Side-chain replacements in a minibinder for a plasmid mobilization protein

The site poses a problem of covering greasy surface while accommodating the charges beside it. The target, a plasmid mobilization protein from Weeksellaceae (possibly one domain of it), presents helices on which leucines and isoleucines lie among glutamates, lysines and an arginine.

Target sequence: MNDLDQLLNEIIQKGKDTFQDYKTEKVDNKSIRISIRITERENNQLIFICEQLGISKSQFCRQLMFRKYKLPQTNKETLIVKKELANINFKLKRLTNLIKVKDPRLNQEIWNTIEVIRNLNNKIK

Starting minibinder, 65 residues: SNELYQQFMGAFARLFRNVPSVAQLIAEEGDDDGPDTIEIREILEELEEKAQKVAALLKKIYQNQ

Modelled complex:
Amino acid sequence: MNDLDQLLNEIIQKGKDTFQDYKTEKVDNKSIRISIRITERENNQLIFICEQLGISKSQFCRQLMFRKYKLPQTNKETLIVKKELANINFKLKRLTNLIKVKDPRLNQEIWNTIEVIRNLNNKIK
Amino acid sequence: SNELYQQFMGAFARLFRNVPSVAQLIAEEGDDDGPDTIEIREILEELEEKAQKVAALLKKIYQNQ
């Protein structure tokens, strides 16, 4: 399956909702230009999306950069938590290596804890 | 969310309920100062310190404001 095709379909579906919100906002002057280079294939895909949405390439790119597509903004404290959770799991794995022959029941409890922490780390944005 | 904090604290409470078993196992080996025994103690101390740090940060990140 083409990952880009899936992304494009998601963008098209979200664009209809974003277009409604955009019409109600105050518009600032657009005085700054940026330039990026894209391939012919990328441009053809961009043209197709813009035609489906009824907007210009510039407006589509601005919606991706600034409006409804919000990247998760991971703050500094969240990055520290995710790093420390990974460090905890690294130490737990070392611990299980040291004790697995000596205490198999405790070893299983350590692996259960590793799994919980891994799942928790995946839930933290 | 407070749920993430509770899940973390629950996992560590379950694990550390077994810490006396680990200490007894090490003592029964008769190698109280062997390199593996020393490393196990260091890991347990480090885990407690890191768990407290994570718990405090989770409260800070997800406190209701």

The binder meets the site with two helices. Helix 1 faces target residues including Leu106, Ile110 and Leu120, while helix 2 runs along the stretch from target Glu77 to Ile99. All structures and binding effects described here are computed, and none is measured. A script chooses the replacements, always in the binder, and each variant is compared with the parent sequence, meaning the best design so far.

Variant 1. With Ser21Asp, predicted binding stays about where it was. The serine in helix 1 has no steady partner, and the aspartate only grazes target Leu106, so the new charge appears to add little. The parent sequence is kept.

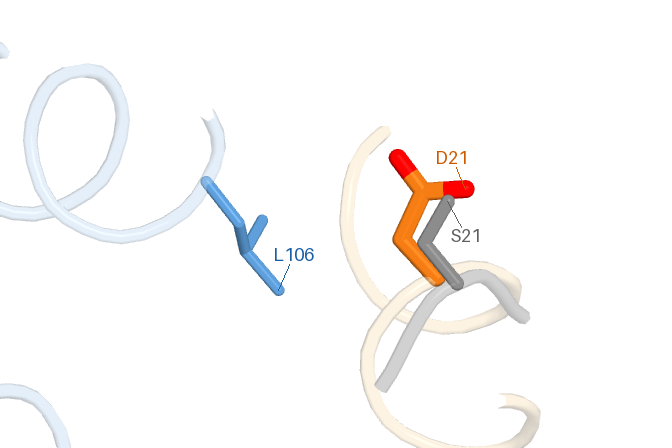
Ser21Asp near target Leu106, with the old binder laid onto the new pose; close-ups show the old side chain in gray, the new one in orange and target residues in blue. Each close-up shows one of several predicted models, with close polar atoms joined by dashes; a bond that most other predictions lack is treated as absent in the text.

Variant 2. For Asn18His, the binding outlook is likely positive. The asparagine in helix 1 rests against target Leu106, whereas the histidine lies against target Glu109 and Ile110 and hydrogen-bonds to Thr113. The ring offers both a broader surface and polar nitrogens, either of which could suit this partly polar patch. His18 is carried forward.

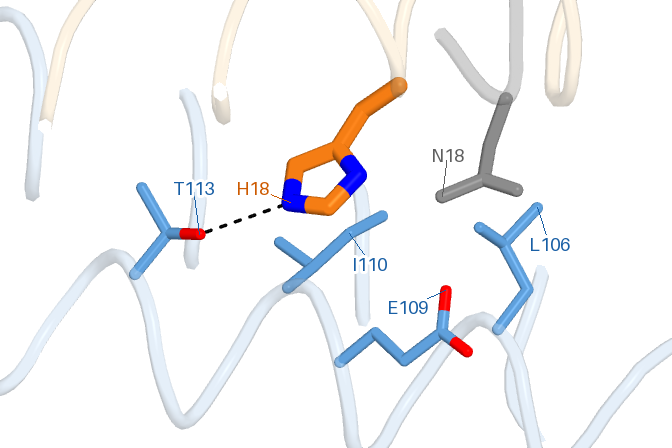
Asn18His among target Leu106, Glu109, Ile110 and Thr113.

Variant 3. The Lys53Met form is predicted to perform worse than the parent sequence. The lysine in helix 2 forms a salt bridge with target Glu84; methionine still touches that glutamate but cannot pair with its charge. The lost pairing may contribute, although helix 1 contacts also rearrange, with binder His18 leaving target Ile110. Lys53 stays.

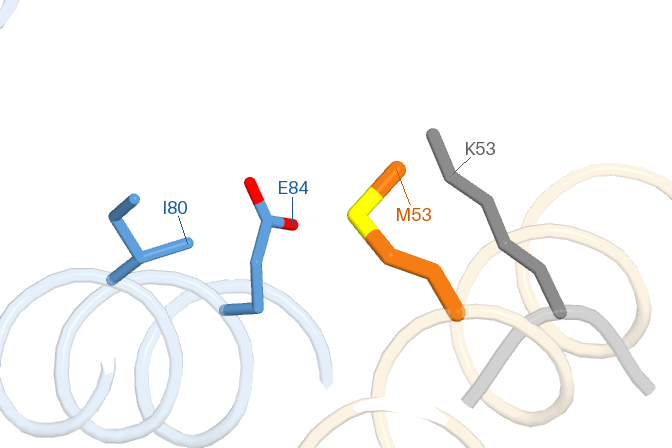
Lys53Met beside target Ile80 and Glu84.

Variant 4. Where Ile40Trp, Ile43Tyr and Lys60His are made together, computed affinity falls sharply. In the parent sequence, the two helix 2 isoleucines share target Leu95 and cover its neighbours, while binder Lys60 pairs with target Glu77. The variant cannot be placed reliably, so its contacts are unknown. Crowding by the aromatic rings is plausible, but no single replacement can be blamed, and all are dropped.

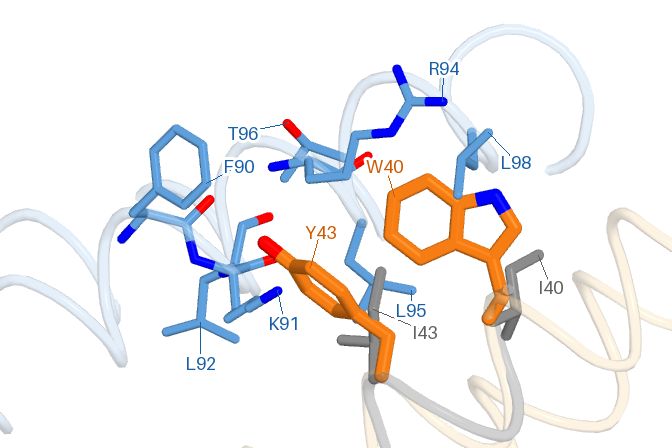
Ile43Tyr and Ile40Trp laid onto the parent's pose, near target Lys91, Arg94, Leu95 and Leu98.

Variant 5. After Phe12Leu, Leu15Val and Ser21Asp, modelled affinity is higher. Binder Phe12 and Leu15 lean on target Leu85 and Leu92, respectively; their smaller successors only brush those residues and others nearby, including Ile88. Binder Asp21 keeps the contact that serine now has with target Leu106, but sits near the like charge of Glu109. These lighter contacts do not explain the gain, though less bulk may let helix 1 settle more easily. All three are carried forward.

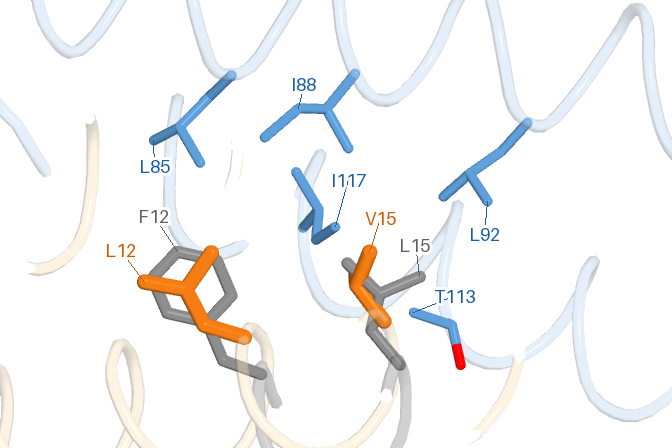
Leu15Val and Phe12Leu facing target Leu85, Ile88, Leu92, Thr113 and Ile117.

Variant 6. When it comes to the reversion His18Asn, predicted binding gets worse. The asparagine returns to target Leu106, giving up Glu109, Ile110 and the hydrogen bond to Thr113, and the binder shifts on the target. Together with variant 2, this suggests that reaching that patch helps seat helix 1. His18 stays.

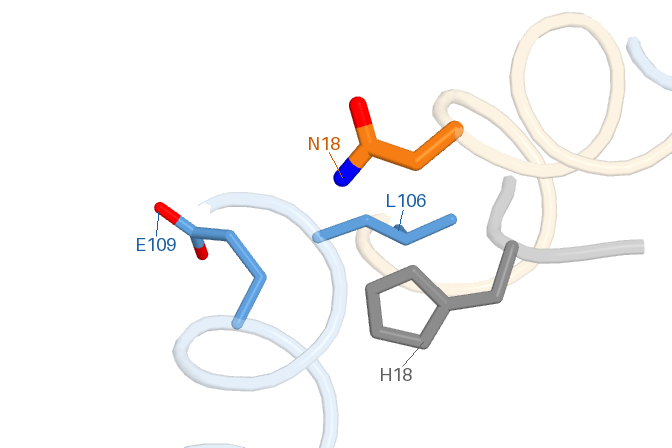
His18Asn near target Leu106 and Glu109, with the old binder laid onto the new pose.

Variant 7. Glu39Trp with Lys50Asn has a negative predicted outlook. Binder Glu39 pairs with target Arg94 and touches Leu98, while tryptophan finds no lasting partner. Binder Asn50 stays against target Ile88 but trades the lysine's salt bridge to Glu84 for hydrogen bonds to Glu84 and Lys91. Losing charge complementarity along helix 2 is a likely cause, though the two effects cannot be separated. Neither replacement is kept.

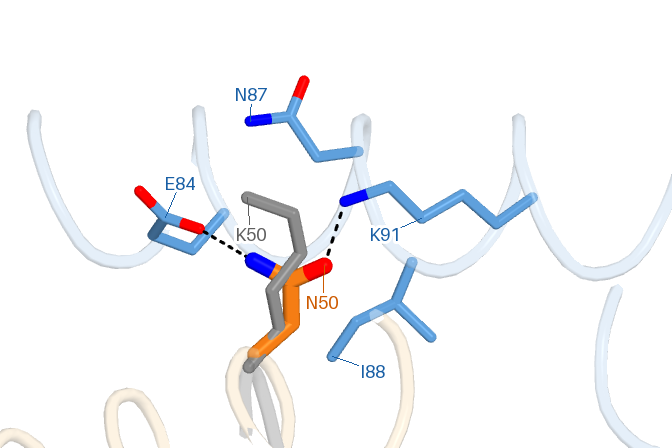
Lys50Asn with target Glu84, Asn87, Ile88 and Lys91.

Variant 8. The Val54Ala form is computed to perform about on a par with the parent sequence. The valine in helix 2 sits against target Glu84 and Leu85, which alanine only skims, and binder Ile61 picks up target Val81. The valine's extra bulk seems dispensable, but without a gain the parent sequence stands.

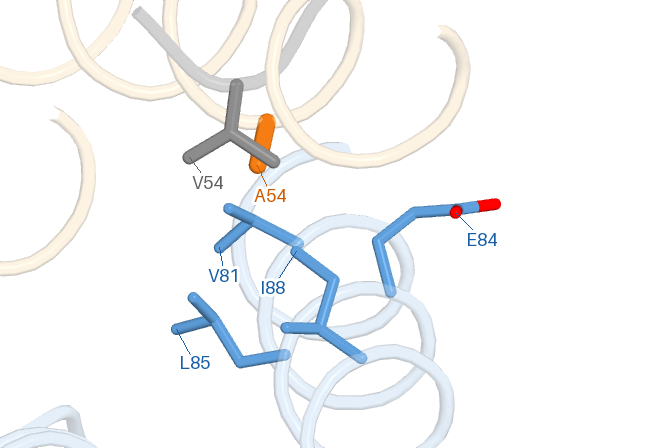
Val54Ala opposite target Val81, Glu84, Leu85 and Ile88.

Variant 9. Where His18Leu and Ile38Lys are made, expected affinity is essentially preserved. Leucine covers target Glu109, Ile110 and Thr113 as histidine does, without the hydrogen bond. Binder position 38 has no steady contact in either form. Covering the patch may therefore matter more than hydrogen bonding to it, which also fits the poorer showing of asparagine. The parent sequence is unchanged.

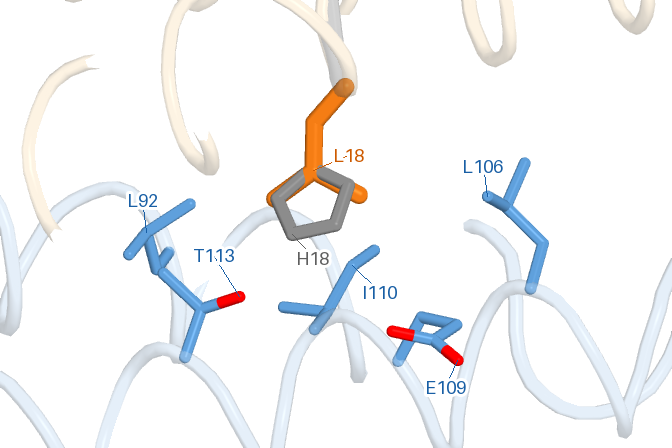
His18Leu near target Leu106, Glu109, Ile110 and Thr113.

Variant 10. After Leu12Phe and Ile40Arg, predicted affinity is far lower. No dependable model of the complex emerges. Binder Ile40 normally lies on target Leu95 and Leu98, a nonpolar surface that would poorly accommodate arginine's charge. The phenylalanine also restores bulk where binder Leu12 lightly meets target Leu85 and Ile88, so it may share responsibility. Both are discarded.

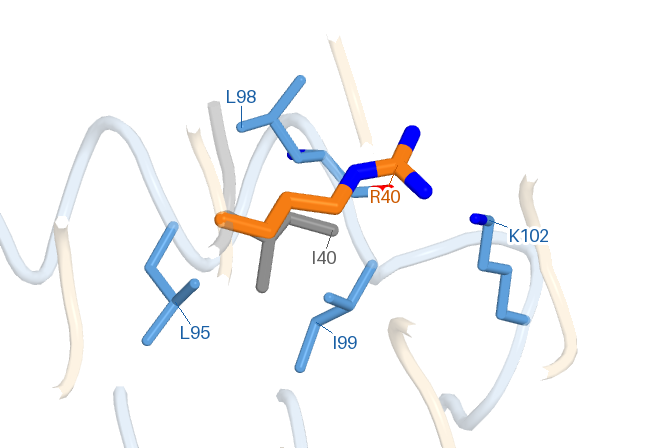
Ile40Arg laid onto the parent's pose, near target Leu95, Leu98, Ile99 and Lys102.

Variant 11. With Phe8Leu and Pro20Ala, modelled binding gets better. Binder Leu8 keeps the ring's contacts with target Leu120 and Ile124 but releases Leu85. Elsewhere, binder Leu4, Leu44 and Lys60 gain packing against target Ile124, Leu95 and Glu77, respectively. Neither residue at binder position 20 engages the target, but alanine supplies the backbone NH that proline lacks. An easier fit, a more regular helix 1 or both could be responsible. The pair is carried forward.

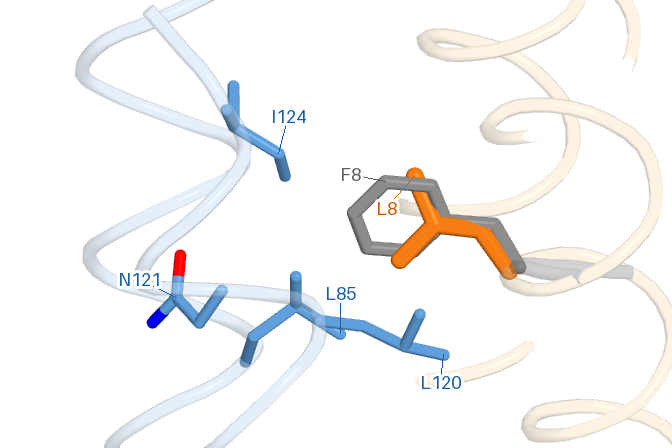
Phe8Leu among target Leu85, Leu120, Asn121 and Ile124.

Variant 12. For Val22Ser with Gly34Asp, the binding outlook is likely neutral. The valine in helix 1 touches target Leu95 and Ile99, and serine retains only Leu95. In the binder's loop, Asp34 just reaches target Lys102, where glycine has no partner, and binder His18 adds a hydrogen bond to the backbone of target Glu109. Small gains and losses may cancel. Neither replacement is adopted.

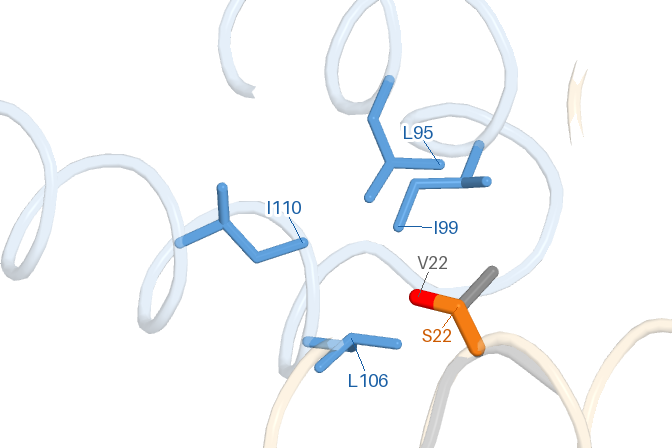
Val22Ser near target Leu95, Ile99, Leu106 and Ile110.

Variant 13. The form carrying Val22Gly and Ala23Arg is predicted to roughly match the parent sequence. Glycine gives up target Leu95 and Ile99 and has only a glancing contact with Leu106, while binder position 23 remains without a partner. Binder Ile40 now reaches target Ile99, perhaps compensating. The valine again looks dispensable, and the parent sequence stands.

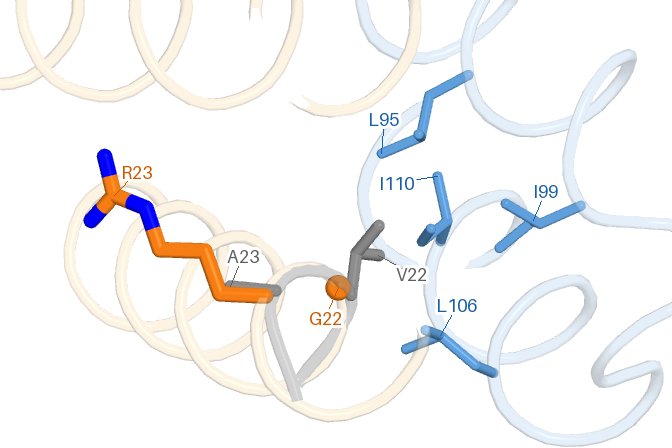
Val22Gly and Ala23Arg with target Leu95, Ile99, Leu106 and Ile110.

Variant 14. Where Leu44Ile, Leu47Pro and Ile61Val are made, computed affinity drops. Each loses some contact: binder position 44 loosens from target Leu95, position 47 leaves target Ile88, and position 61 leaves target Thr78. Binder Ile40 and Ile43 lose contacts too. Proline in the middle of helix 2 could distort the backbone, although its effect is not isolated. None is kept.

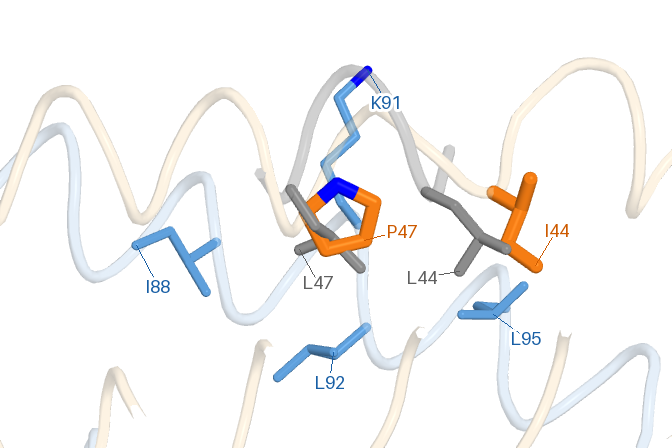
Leu47Pro and Leu44Ile facing target Ile88, Lys91, Leu92 and Leu95.

Variant 15. After Phe16Met, Asp21Glu and Lys53Ile, expected affinity is about the same. Binder position 16 has no steady contact either way, and Glu21, like the aspartate, touches target Leu106 close to Glu109. Binder Ile53 forfeits the salt bridge to target Glu84. That bridge is thus not always required, and its loss may not fully explain variant 3. The parent sequence is retained.

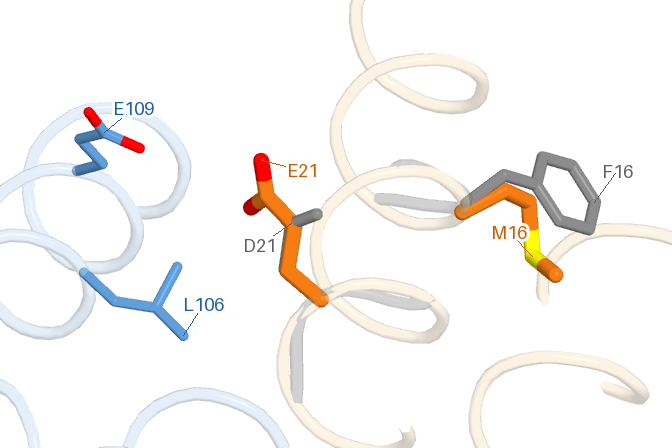
Asp21Glu and Phe16Met, shown with target Leu106 and Glu109.

Variant 16. When it comes to Leu47Tyr with Leu58Glu, predicted binding gets much worse. Tyrosine keeps target Ile88 and Lys91 but loses Leu92, and glutamate abandons the leucine's contact with target Val81. The binder shifts, and its Ile40 and Ile43 lose target Leu95 and Lys91, respectively. An oversized ring in the centre and a charge facing nonpolar surface are both plausible causes. Both replacements are dropped.

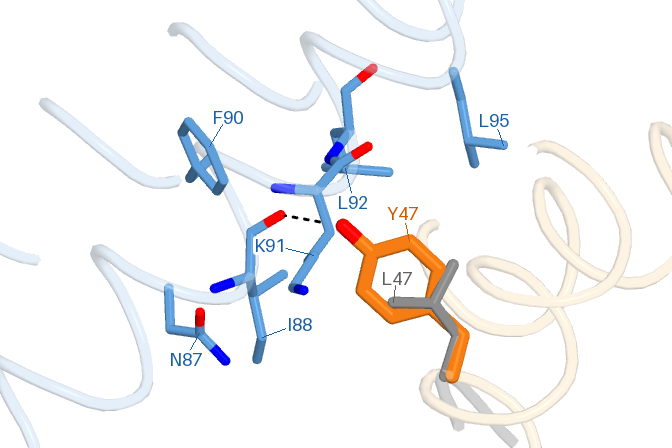
Leu47Tyr near target Ile88, Lys91, Leu92 and Leu95, with the old binder laid onto the new pose.

Variant 17. For Leu8Pro, Ile43Leu and Lys60Glu, the computed outlook is negative. Binder Leu43 keeps the isoleucine's partners, target Lys91, Arg94 and Leu95. Binder Pro8 exchanges target Ile124 for Val116 as helix 1 contacts rearrange, and binder Glu60 turns a salt bridge with target Glu77 into a meeting of like charges. Helix distortion and repulsion are the likelier causes, though neither is tested alone. The parent sequence stays.

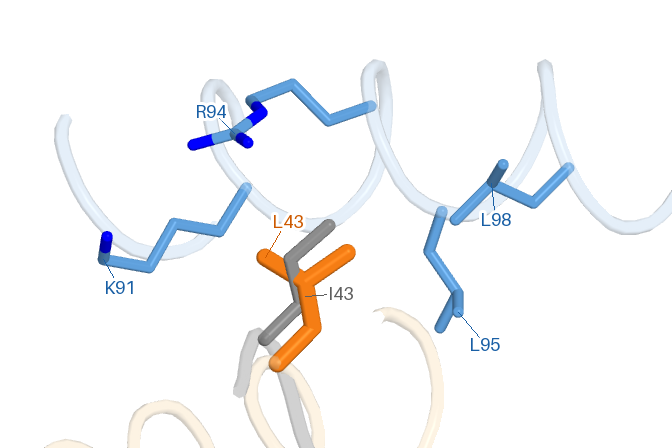
Ile43Leu against target Lys91, Arg94, Leu95 and Leu98.

The best design overall is variant 11, which is predicted to bind far better than the start and has a confidently modelled interface. It carries Phe8Leu, Phe12Leu, Leu15Val, Asn18His, Pro20Ala and Ser21Asp.

Final sequence: SNELYQQLMGALARVFRHVADVAQLIAEEGDDDGPDTIEIREILEELEEKAQKVAALLKKIYQNQ

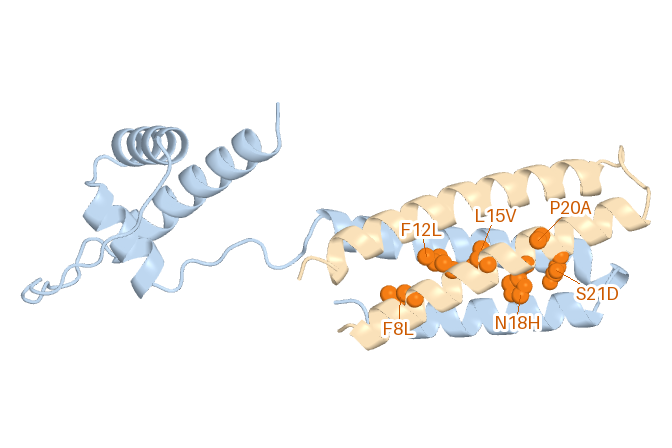
The final complex, with the target in pale blue, the binder in pale orange and side chains that differ from the start as orange spheres.

For this target, the predictions favor an aliphatic face on helix 2. Binder Ile40, Ile43, Leu44 and Leu47 cover target Ile88, Leu92, Leu95 and Leu98, and binder Leu57 and Leu58 extend the cover to target Val81. Complementary charges line that face: binder Glu39 and Glu46 meet target Arg94 and Lys91, binder Lys50 and Lys53 meet target Glu84, and binder Lys60 meets target Glu77. The evidence for needing Lys53 is mixed, and Glu46 is untested.

On helix 1, the clearest preference is at position 18, for a side chain such as histidine or leucine that covers target Glu109, Ile110 and Thr113. Modest aliphatic residues at binder positions 8, 12 and 15, with alanine at 20, are also favored, though only as parts of combined changes. Binder positions 22 and 54 tolerate smaller side chains. With the same caution about combined changes, the predictions argue against aromatic bulk at binder positions 40, 43 and 47, charge at 40 or 58, removing or reversing the charges at 39, 50 and 60, and proline within either helix.